User: The target is the mRNA-degrading endonuclease toxin of a Streptomycetaceae MazEF toxin-antitoxin module.

Target sequence: MTEIQRGSVWRVPTVGRDRTVLVVQHNAVIKHHPGGVACLIIQEVEDARDTLLTVVIEEPVRGAVMASDGHQFRPLRFEQGKCLGYLSAEDMERVNTALRAALDL

Starting nanobody, numbered sequentially: QVQLQESGGGLVQAGGSLRLSCAASGGTISSYAMGWFRQAPGKEREFVAASLWLLDASYYADSVRGRFTISRDNAKNTVYLEMNSLKPEDTAVYYCAAAGLFAPGIRRPESMDFWGQGTQVTVSS

Predicted structure:
Amino acid sequence: MTEIQRGSVWRVPTVGRDRTVLVVQHNAVIKHHPGGVACLIIQEVEDARDTLLTVVIEEPVRGAVMASDGHQFRPLRFEQGKCLGYLSAEDMERVNTALRAALDL
Amino acid sequence: QVQLQESGGGLVQAGGSLRLSCAASGGTISSYAMGWFRQAPGKEREFVAASLWLLDASYYADSVRGRFTISRDNAKNTVYLEMNSLKPEDTAVYYCAAAGLFAPGIRRPESMDFWGQGTQVTVSS
Repeated sequence: MTEIQRGSVWRVPTVGRDRTVLVVQHNAVIKHHPGGVACLIIQEVEDARDTLLTVVIEEPVRGAVMASDGHQFRPLRFEQGKCLGYLSAEDMERVNTALRAALDL
Repeated sequence: QVQLQESGGGLVQAGGSLRLSCAASGGTISSYAMGWFRQAPGKEREFVAASLWLLDASYYADSVRGRFTISRDNAKNTVYLEMNSLKPEDTAVYYCAAAGLFAPGIRRPESMDFWGQGTQVTVSS
């Protein structure tokens, strides 16, 4: 299985449907077999609200990263899922900026 | 849910150092934003420091920046506050606190969901 890393985009199975998610969990936490991997939901661009907390990406998939929509997923979900690729460093920094705003930092 | 227990407080001379520990049970610290707050007599509880895993970042109140260091040990499920160059103004009850990993406003006491009982730090002149 591809290693779960911060900045990776995955399709993961959930109850009712598959979800596309961006891993934002710290790599050191992931390495120590966490109970949950912190992620942001990636929505279809057409379905997403266009706010300061929305980051539209084109790679590895076209989508809207929702910095206001954080969830934790068990590592098993990723074993049953598929890694779609990684955000560029530039796009990941846009996400970090949106997270700081969403978290009032 | 998660329970927090501070230790390591005490009486210390101005200019001295002290290390506070916050042991967590009933939950893992990696699932929370973790912070330290303090309350001096006659004052409101104020932000001291926070560790945010999502951004690999630590945040400090201006009054303690450069003197205090927050750190974590996930294997021991413990958060630390290393306090150096202590001043009488640092005298307070220090509290460990936790909020949801995505909770906004971790510098505000009202944003924290779980609190320890507190440990007294007294800095003599």

Model: All structures and binding outcomes here are predictions, untested by experiment.

User: What is your verdict on the nanobody mutation Ser31Tyr?

Model: Unfavourable; predicted binding goes down. In CDR1, Ser31 only grazes target Gln72. Tyrosine reaches target Val29 and Gly35 and hydrogen-bonds to the His33 and Gly35 backbones, but binder Pro104 loses target Leu103, which may offset those gains.

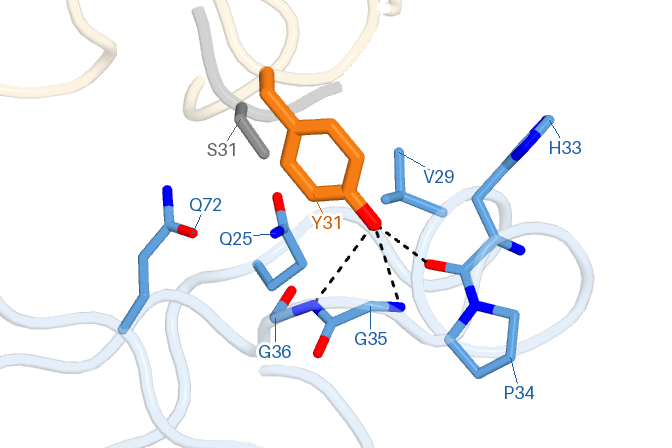
Ser31Tyr near target Val29, His33 and Gly35, with the old side chain gray, the new orange and target residues blue. The close-ups each come from a single predicted structure, whose polar contacts are dashed; a bond that most other predictions lack is treated as absent in the text.

User: Is Asp113Gly expected to increase affinity?

Model: Yes, an increase is expected, and this candidate becomes the current lead. Neither residue at this CDR3 position touches the target consistently, so contacts do not explain the gain.

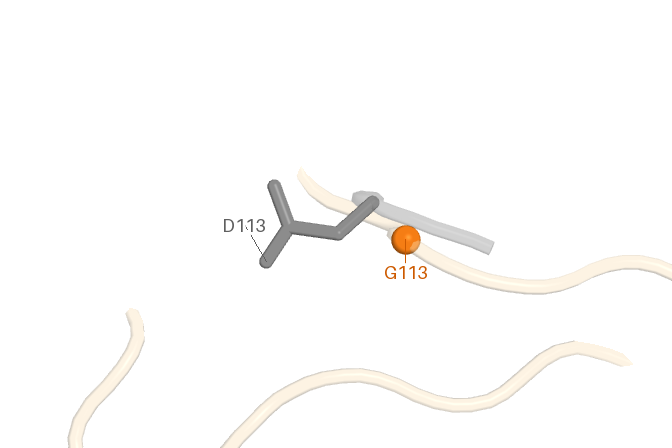
Asp113Gly, with no target residue close enough to draw.

User: After adding Leu54Phe and Pro104Ala, does the lead bind more or less avidly?

Model: Far less avidly, predictions suggest. In CDR2, Phe54 keeps leucine's contacts with target Arg6 and Val24 and adds Gln25, Leu99 and Leu103. In CDR3, Ala104 still meets target Leu103. However, binder Leu55 loses target Asn96 and Arg100. The ring may displace its neighbour, though neither mutation is isolated.

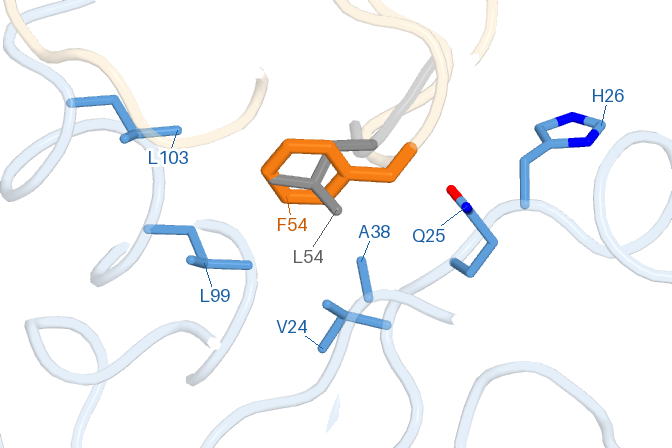
Leu54Phe near target Val24, Gln25, Leu99 and Leu103.

User: How would you judge Asp56Asn?

Model: Unfavourable; modelled binding falls. This CDR2 residue stays against target His26 and even gains a hydrogen bond to it. Aspartate's negative charge may be worth more than that bond.

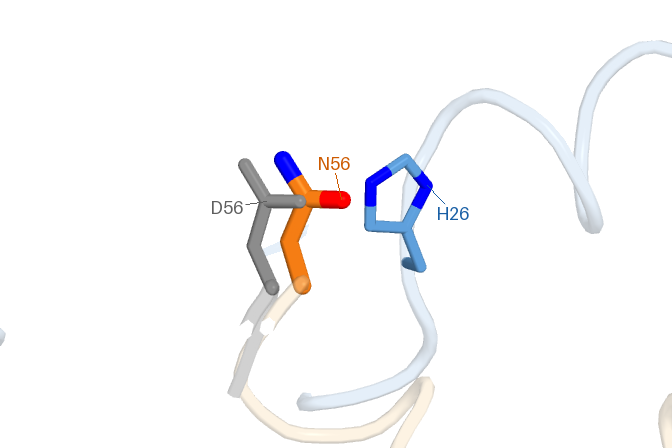
Asp56Asn beside target His26.

User: Should Pro104Gly raise affinity?

Model: No; a large decrease is expected. Proline rests on target Leu103, which glycine only brushes. That leucine's backbone hydrogen bond shifts from binder Gly105 to Ile106, and binder Asp56 loses target His26. Swapping a rigid residue for a flexible one plausibly rearranges CDR3.

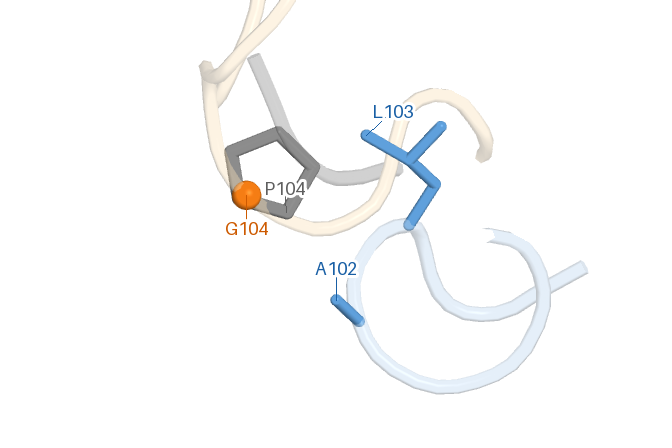
Pro104Gly near target Ala102 and Leu103.

User: Is binding tighter or looser with Leu55Tyr and Phe102Leu?

Model: Much looser, by prediction. In the current lead, CDR2's Leu55 contacts target Asn96, Leu99 and Arg100, while CDR3's Phe102 nestles among target Val24, Ala38, Leu40, Gly70 and His71. With both patches altered, the candidate cannot be placed reliably, and the blame cannot be divided.

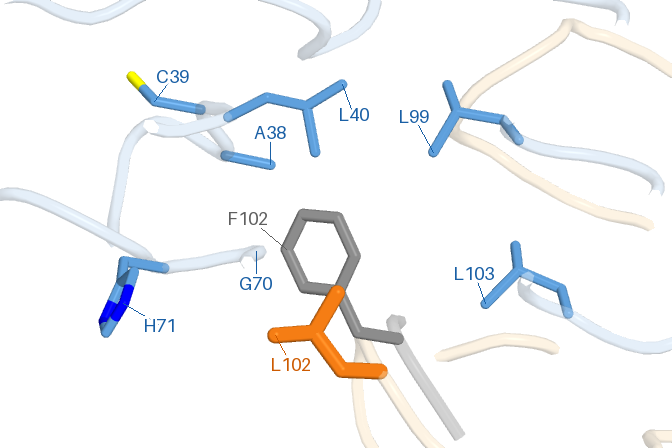
Phe102Leu overlaid on the earlier pose, near target Ala38, Leu40, Gly70 and His71.

User: What verdict does Leu52Asp get?

Model: Unfavourable; computed binding drops. Leu52 in CDR2 lightly touches target Leu103 and Leu105; aspartate skims only the latter. Binder Trp53 and Asp56 gain hydrogen bonds to target His26, but a charge beside nonpolar residues probably costs more.

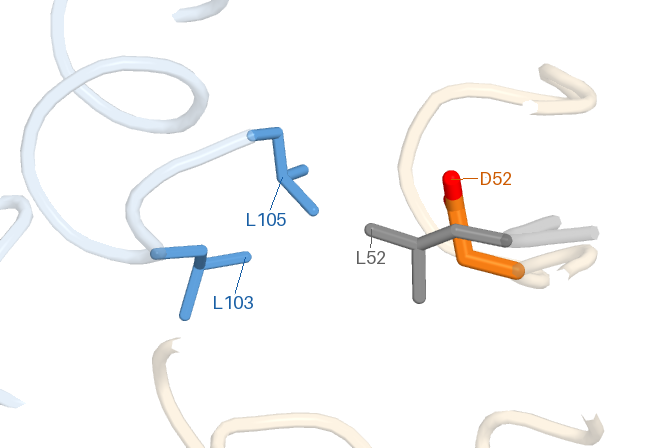
Leu52Asp near target Leu103 and Leu105.

User: Are Trp53Met and Leu101Arg expected to improve affinity?

Model: No; a steep decline is expected. In the lead, CDR2's Trp53 lies against target His26, Ala28 and Val29, and CDR3's Leu101 skirts target Gln25, Ala38, Gln72 and Leu103. No dependable bound structure emerges for the pair, so either mutation could be responsible.

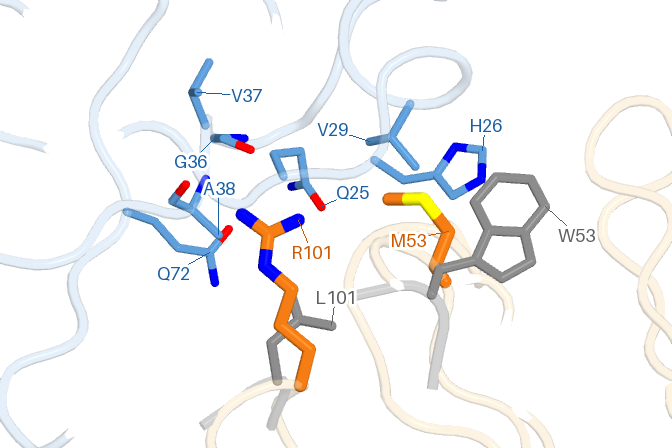
Trp53Met and Leu101Arg overlaid on the earlier pose, near target Gln25, His26, Val29 and Gln72.

User: With Ser31Glu and Leu54Ser, is binding more or less avid?

Model: Far less avid, as modelled. Ser31 has no stable partner in the lead, whereas Leu54 touches target Val24 and hydrogen-bonds through its backbone to target Arg6. Losing leucine's nonpolar bulk may hurt, but the new arrangement is uncertain and the glutamate could contribute.

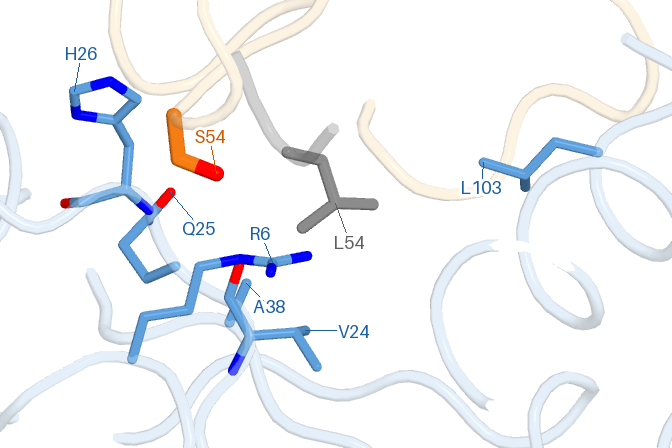
Leu54Ser overlaid on the earlier pose, near target Arg6 and Val24.

User: How do you rate Asp56Thr?

Model: Unfavourable; predicted binding weakens. Like asparagine, threonine keeps the contact with target His26 and adds a hydrogen bond. Both neutral replacements fall short, which again suggests that the charge matters.

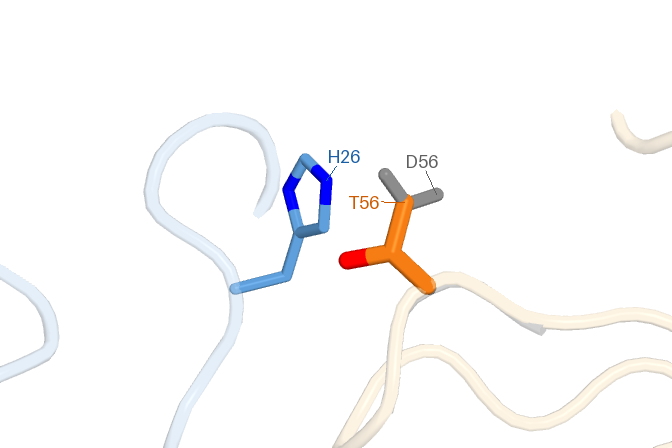
Asp56Thr beside target His26.

User: Would you expect higher affinity from Phe102Met?

Model: No; a large loss is expected. Phenylalanine fills the largely nonpolar patch around target Ala38, Leu40 and Gly70, while the methionine candidate finds no convincing placement. A flexible chain may be a poor substitute for a flat ring.

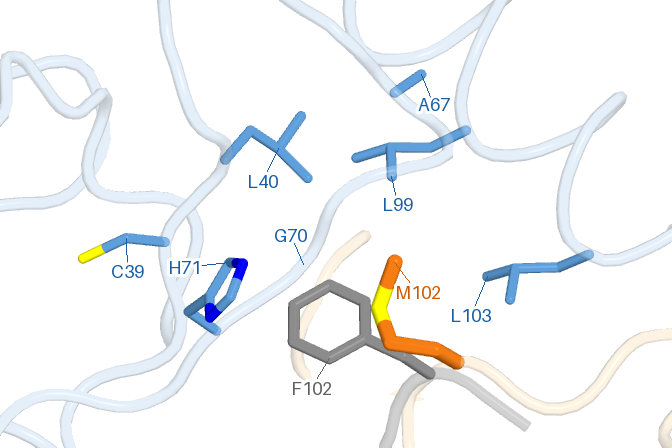
Phe102Met near target Leu40, Gly70 and His71.

User: Does Phe102Leu alone tighten or loosen binding?

Model: It is predicted to loosen it greatly. Leucine retains target Val24 and Gly70 but gives up Ala38, Leu40 and His71. Other contacts shift too: binder Leu54 loses its hydrogen bond to target Arg6, and binder Tyr59 moves from target Leu105 to Asp104. Leucine seems too small here, and could by itself account for the earlier result with Leu55Tyr.

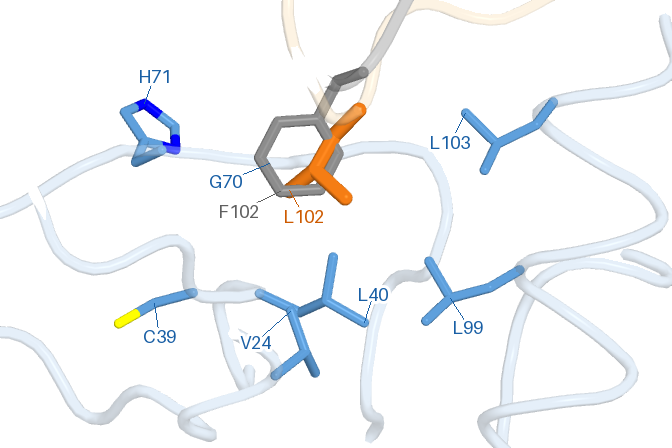
Phe102Leu near target Val24, Leu40, Gly70 and His71.

User: What is the verdict on Phe102His?

Model: Strongly unfavourable; computed binding falls sharply. No trustworthy structure shows what replaces phenylalanine's contacts. Histidine is aromatic but smaller and more polar, probably a poor match for target Ala38 and Leu40.

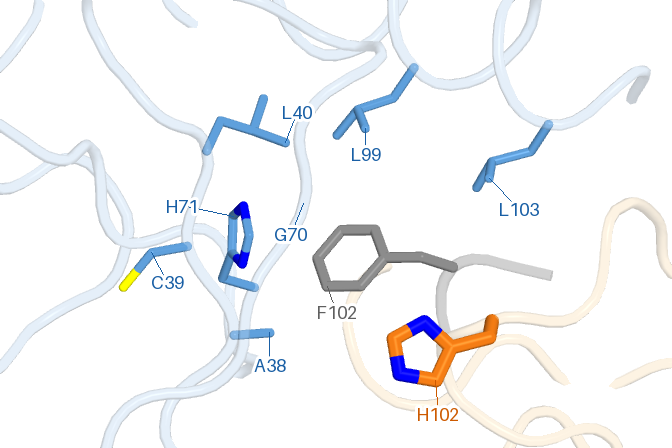
Phe102His overlaid on the earlier pose, near target Ala38, Leu40 and Gly70.

User: Is Ala103Tyr likely to increase affinity?

Model: No; a large decrease is predicted. Binder Ala103 in CDR3 hardly reaches target Leu103, and the tyrosine candidate's position is unresolved. Extra bulk might disturb the loop, but the contacts cannot establish that.

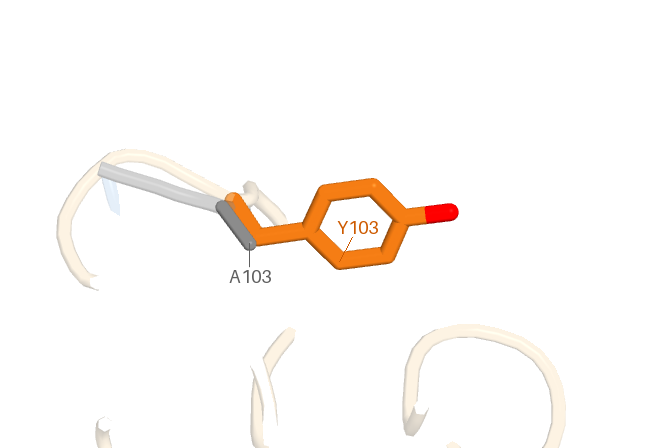
Ala103Tyr, with no target residue close enough to draw.

User: After Leu101Glu, does the nanobody bind more or less avidly?

Model: Much less avidly, in the predictions. Leucine sits loosely by target Gln25, Ala38, Gln72 and Leu103, and glutamate yields no reliable complex. This partly nonpolar spot may resist a charge, even though the original contacts are light.

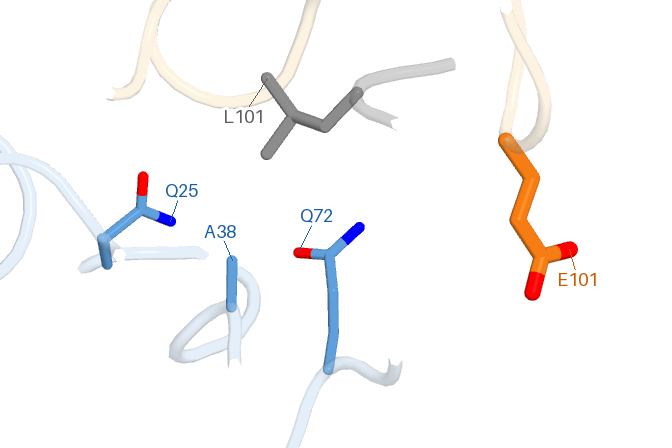
Leu101Glu overlaid on the earlier pose, near target Gln25, Ala38 and Gln72.

User: How would you judge Leu52Val with Leu101His?

Model: Unfavourable; modelled binding goes down. Val52 sits more firmly on target Leu105, and His101 keeps leucine's faint contacts, but binder Pro104 loses target Leu103. That loss may matter, though it cannot be assigned to either mutation.

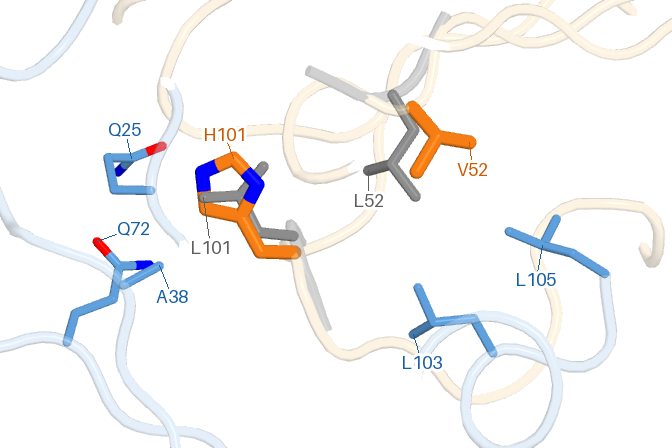
Leu52Val and Leu101His near target Gln25, Gln72, Leu103 and Leu105.

User: Should Trp53Leu with Leu101Met raise affinity?

Model: Yes, an increase is expected, and both join Asp113Gly in the current lead. Leu53 keeps target His26 while releasing Ala28 and Val29, and Met101 turns a glancing contact with target Gln25 into close packing. Flexible, uncharged methionine may fit better, but the credit belongs to the pair.

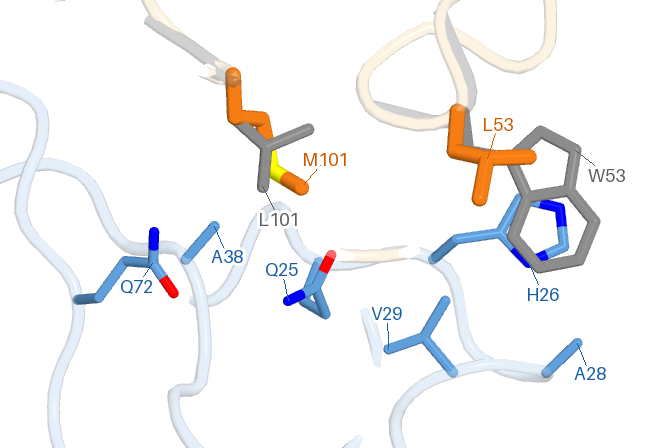
Trp53Leu and Leu101Met near target Gln25, His26, Ala28 and Val29.

User: With Phe102Trp, is binding more or less avid?

Model: More avid, by prediction, so this candidate becomes the current lead. In the preceding lead, Phe102 contacts target Val24, Ala38 and Gly70; tryptophan trades Val24 for Leu40. Its broader ring plausibly covers the patch better.

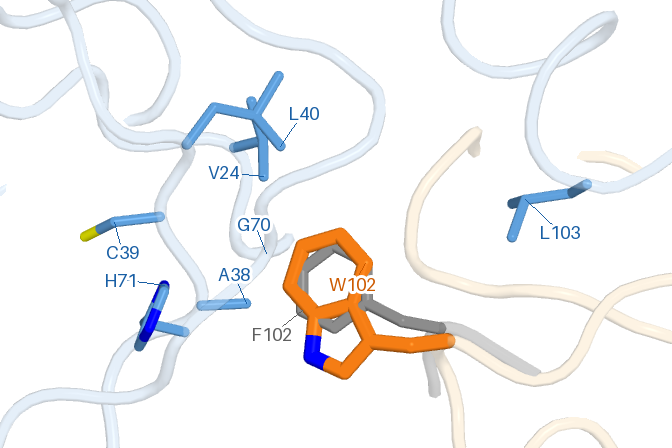
Phe102Trp near target Val24, Ala38, Leu40 and Gly70.

User: Which candidate is best overall?

Model: The one carrying Trp53Leu, Leu101Met, Phe102Trp and Asp113Gly. It is predicted to bind far better than the starting nanobody, and its interface is modelled with confidence.

Final sequence: QVQLQESGGGLVQAGGSLRLSCAASGGTISSYAMGWFRQAPGKEREFVAASLLLLDASYYADSVRGRFTISRDNAKNTVYLEMNSLKPEDTAVYYCAAAGMWAPGIRRPESMGFWGQGTQVTVSS

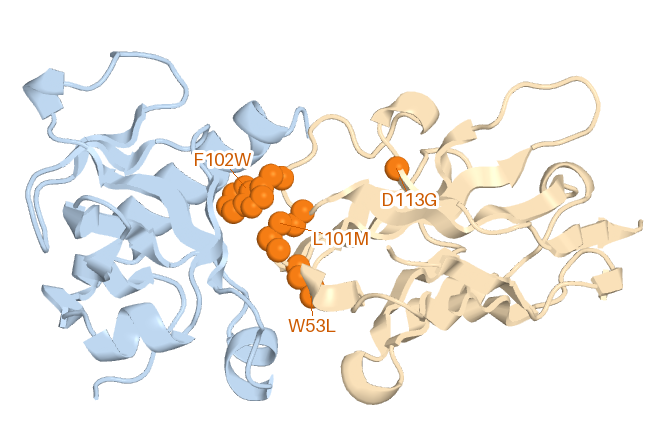
The final complex, with the target pale blue, the binder pale orange and the mutated side chains as orange spheres.

User: What does this target want from a binder?

Model: The predictions favour a large, hydrophobic aromatic at binder position 102, preferably tryptophan, against target Ala38, Leu40 and Gly70. Further along, CDR3 holds the target's C-terminal end. Binder Pro104 and the Gly105 backbone engage target Leu103, binder Ile106 and Arg107 engage target Leu105, and binder Arg108 forms a salt bridge with target Asp104.

In CDR2, they favour keeping Leu54 by target Arg6 and Val24, Leu55 against the target helix bearing Asn96, Leu99 and Arg100, and Asp56 beside target His26. Leu53 with Met101 helps as a pair, and Gly113 helps without steady contact. Binder positions 105 to 108 are never varied, so their preferences remain open.

The predictions disfavour smaller or more polar residues at binder position 102, glycine at 104, tyrosine at 31 or 103, negative charge at 52 or 101, and asparagine or threonine at 56. Extra hydrogen bonds alone do not ensure better predicted binding.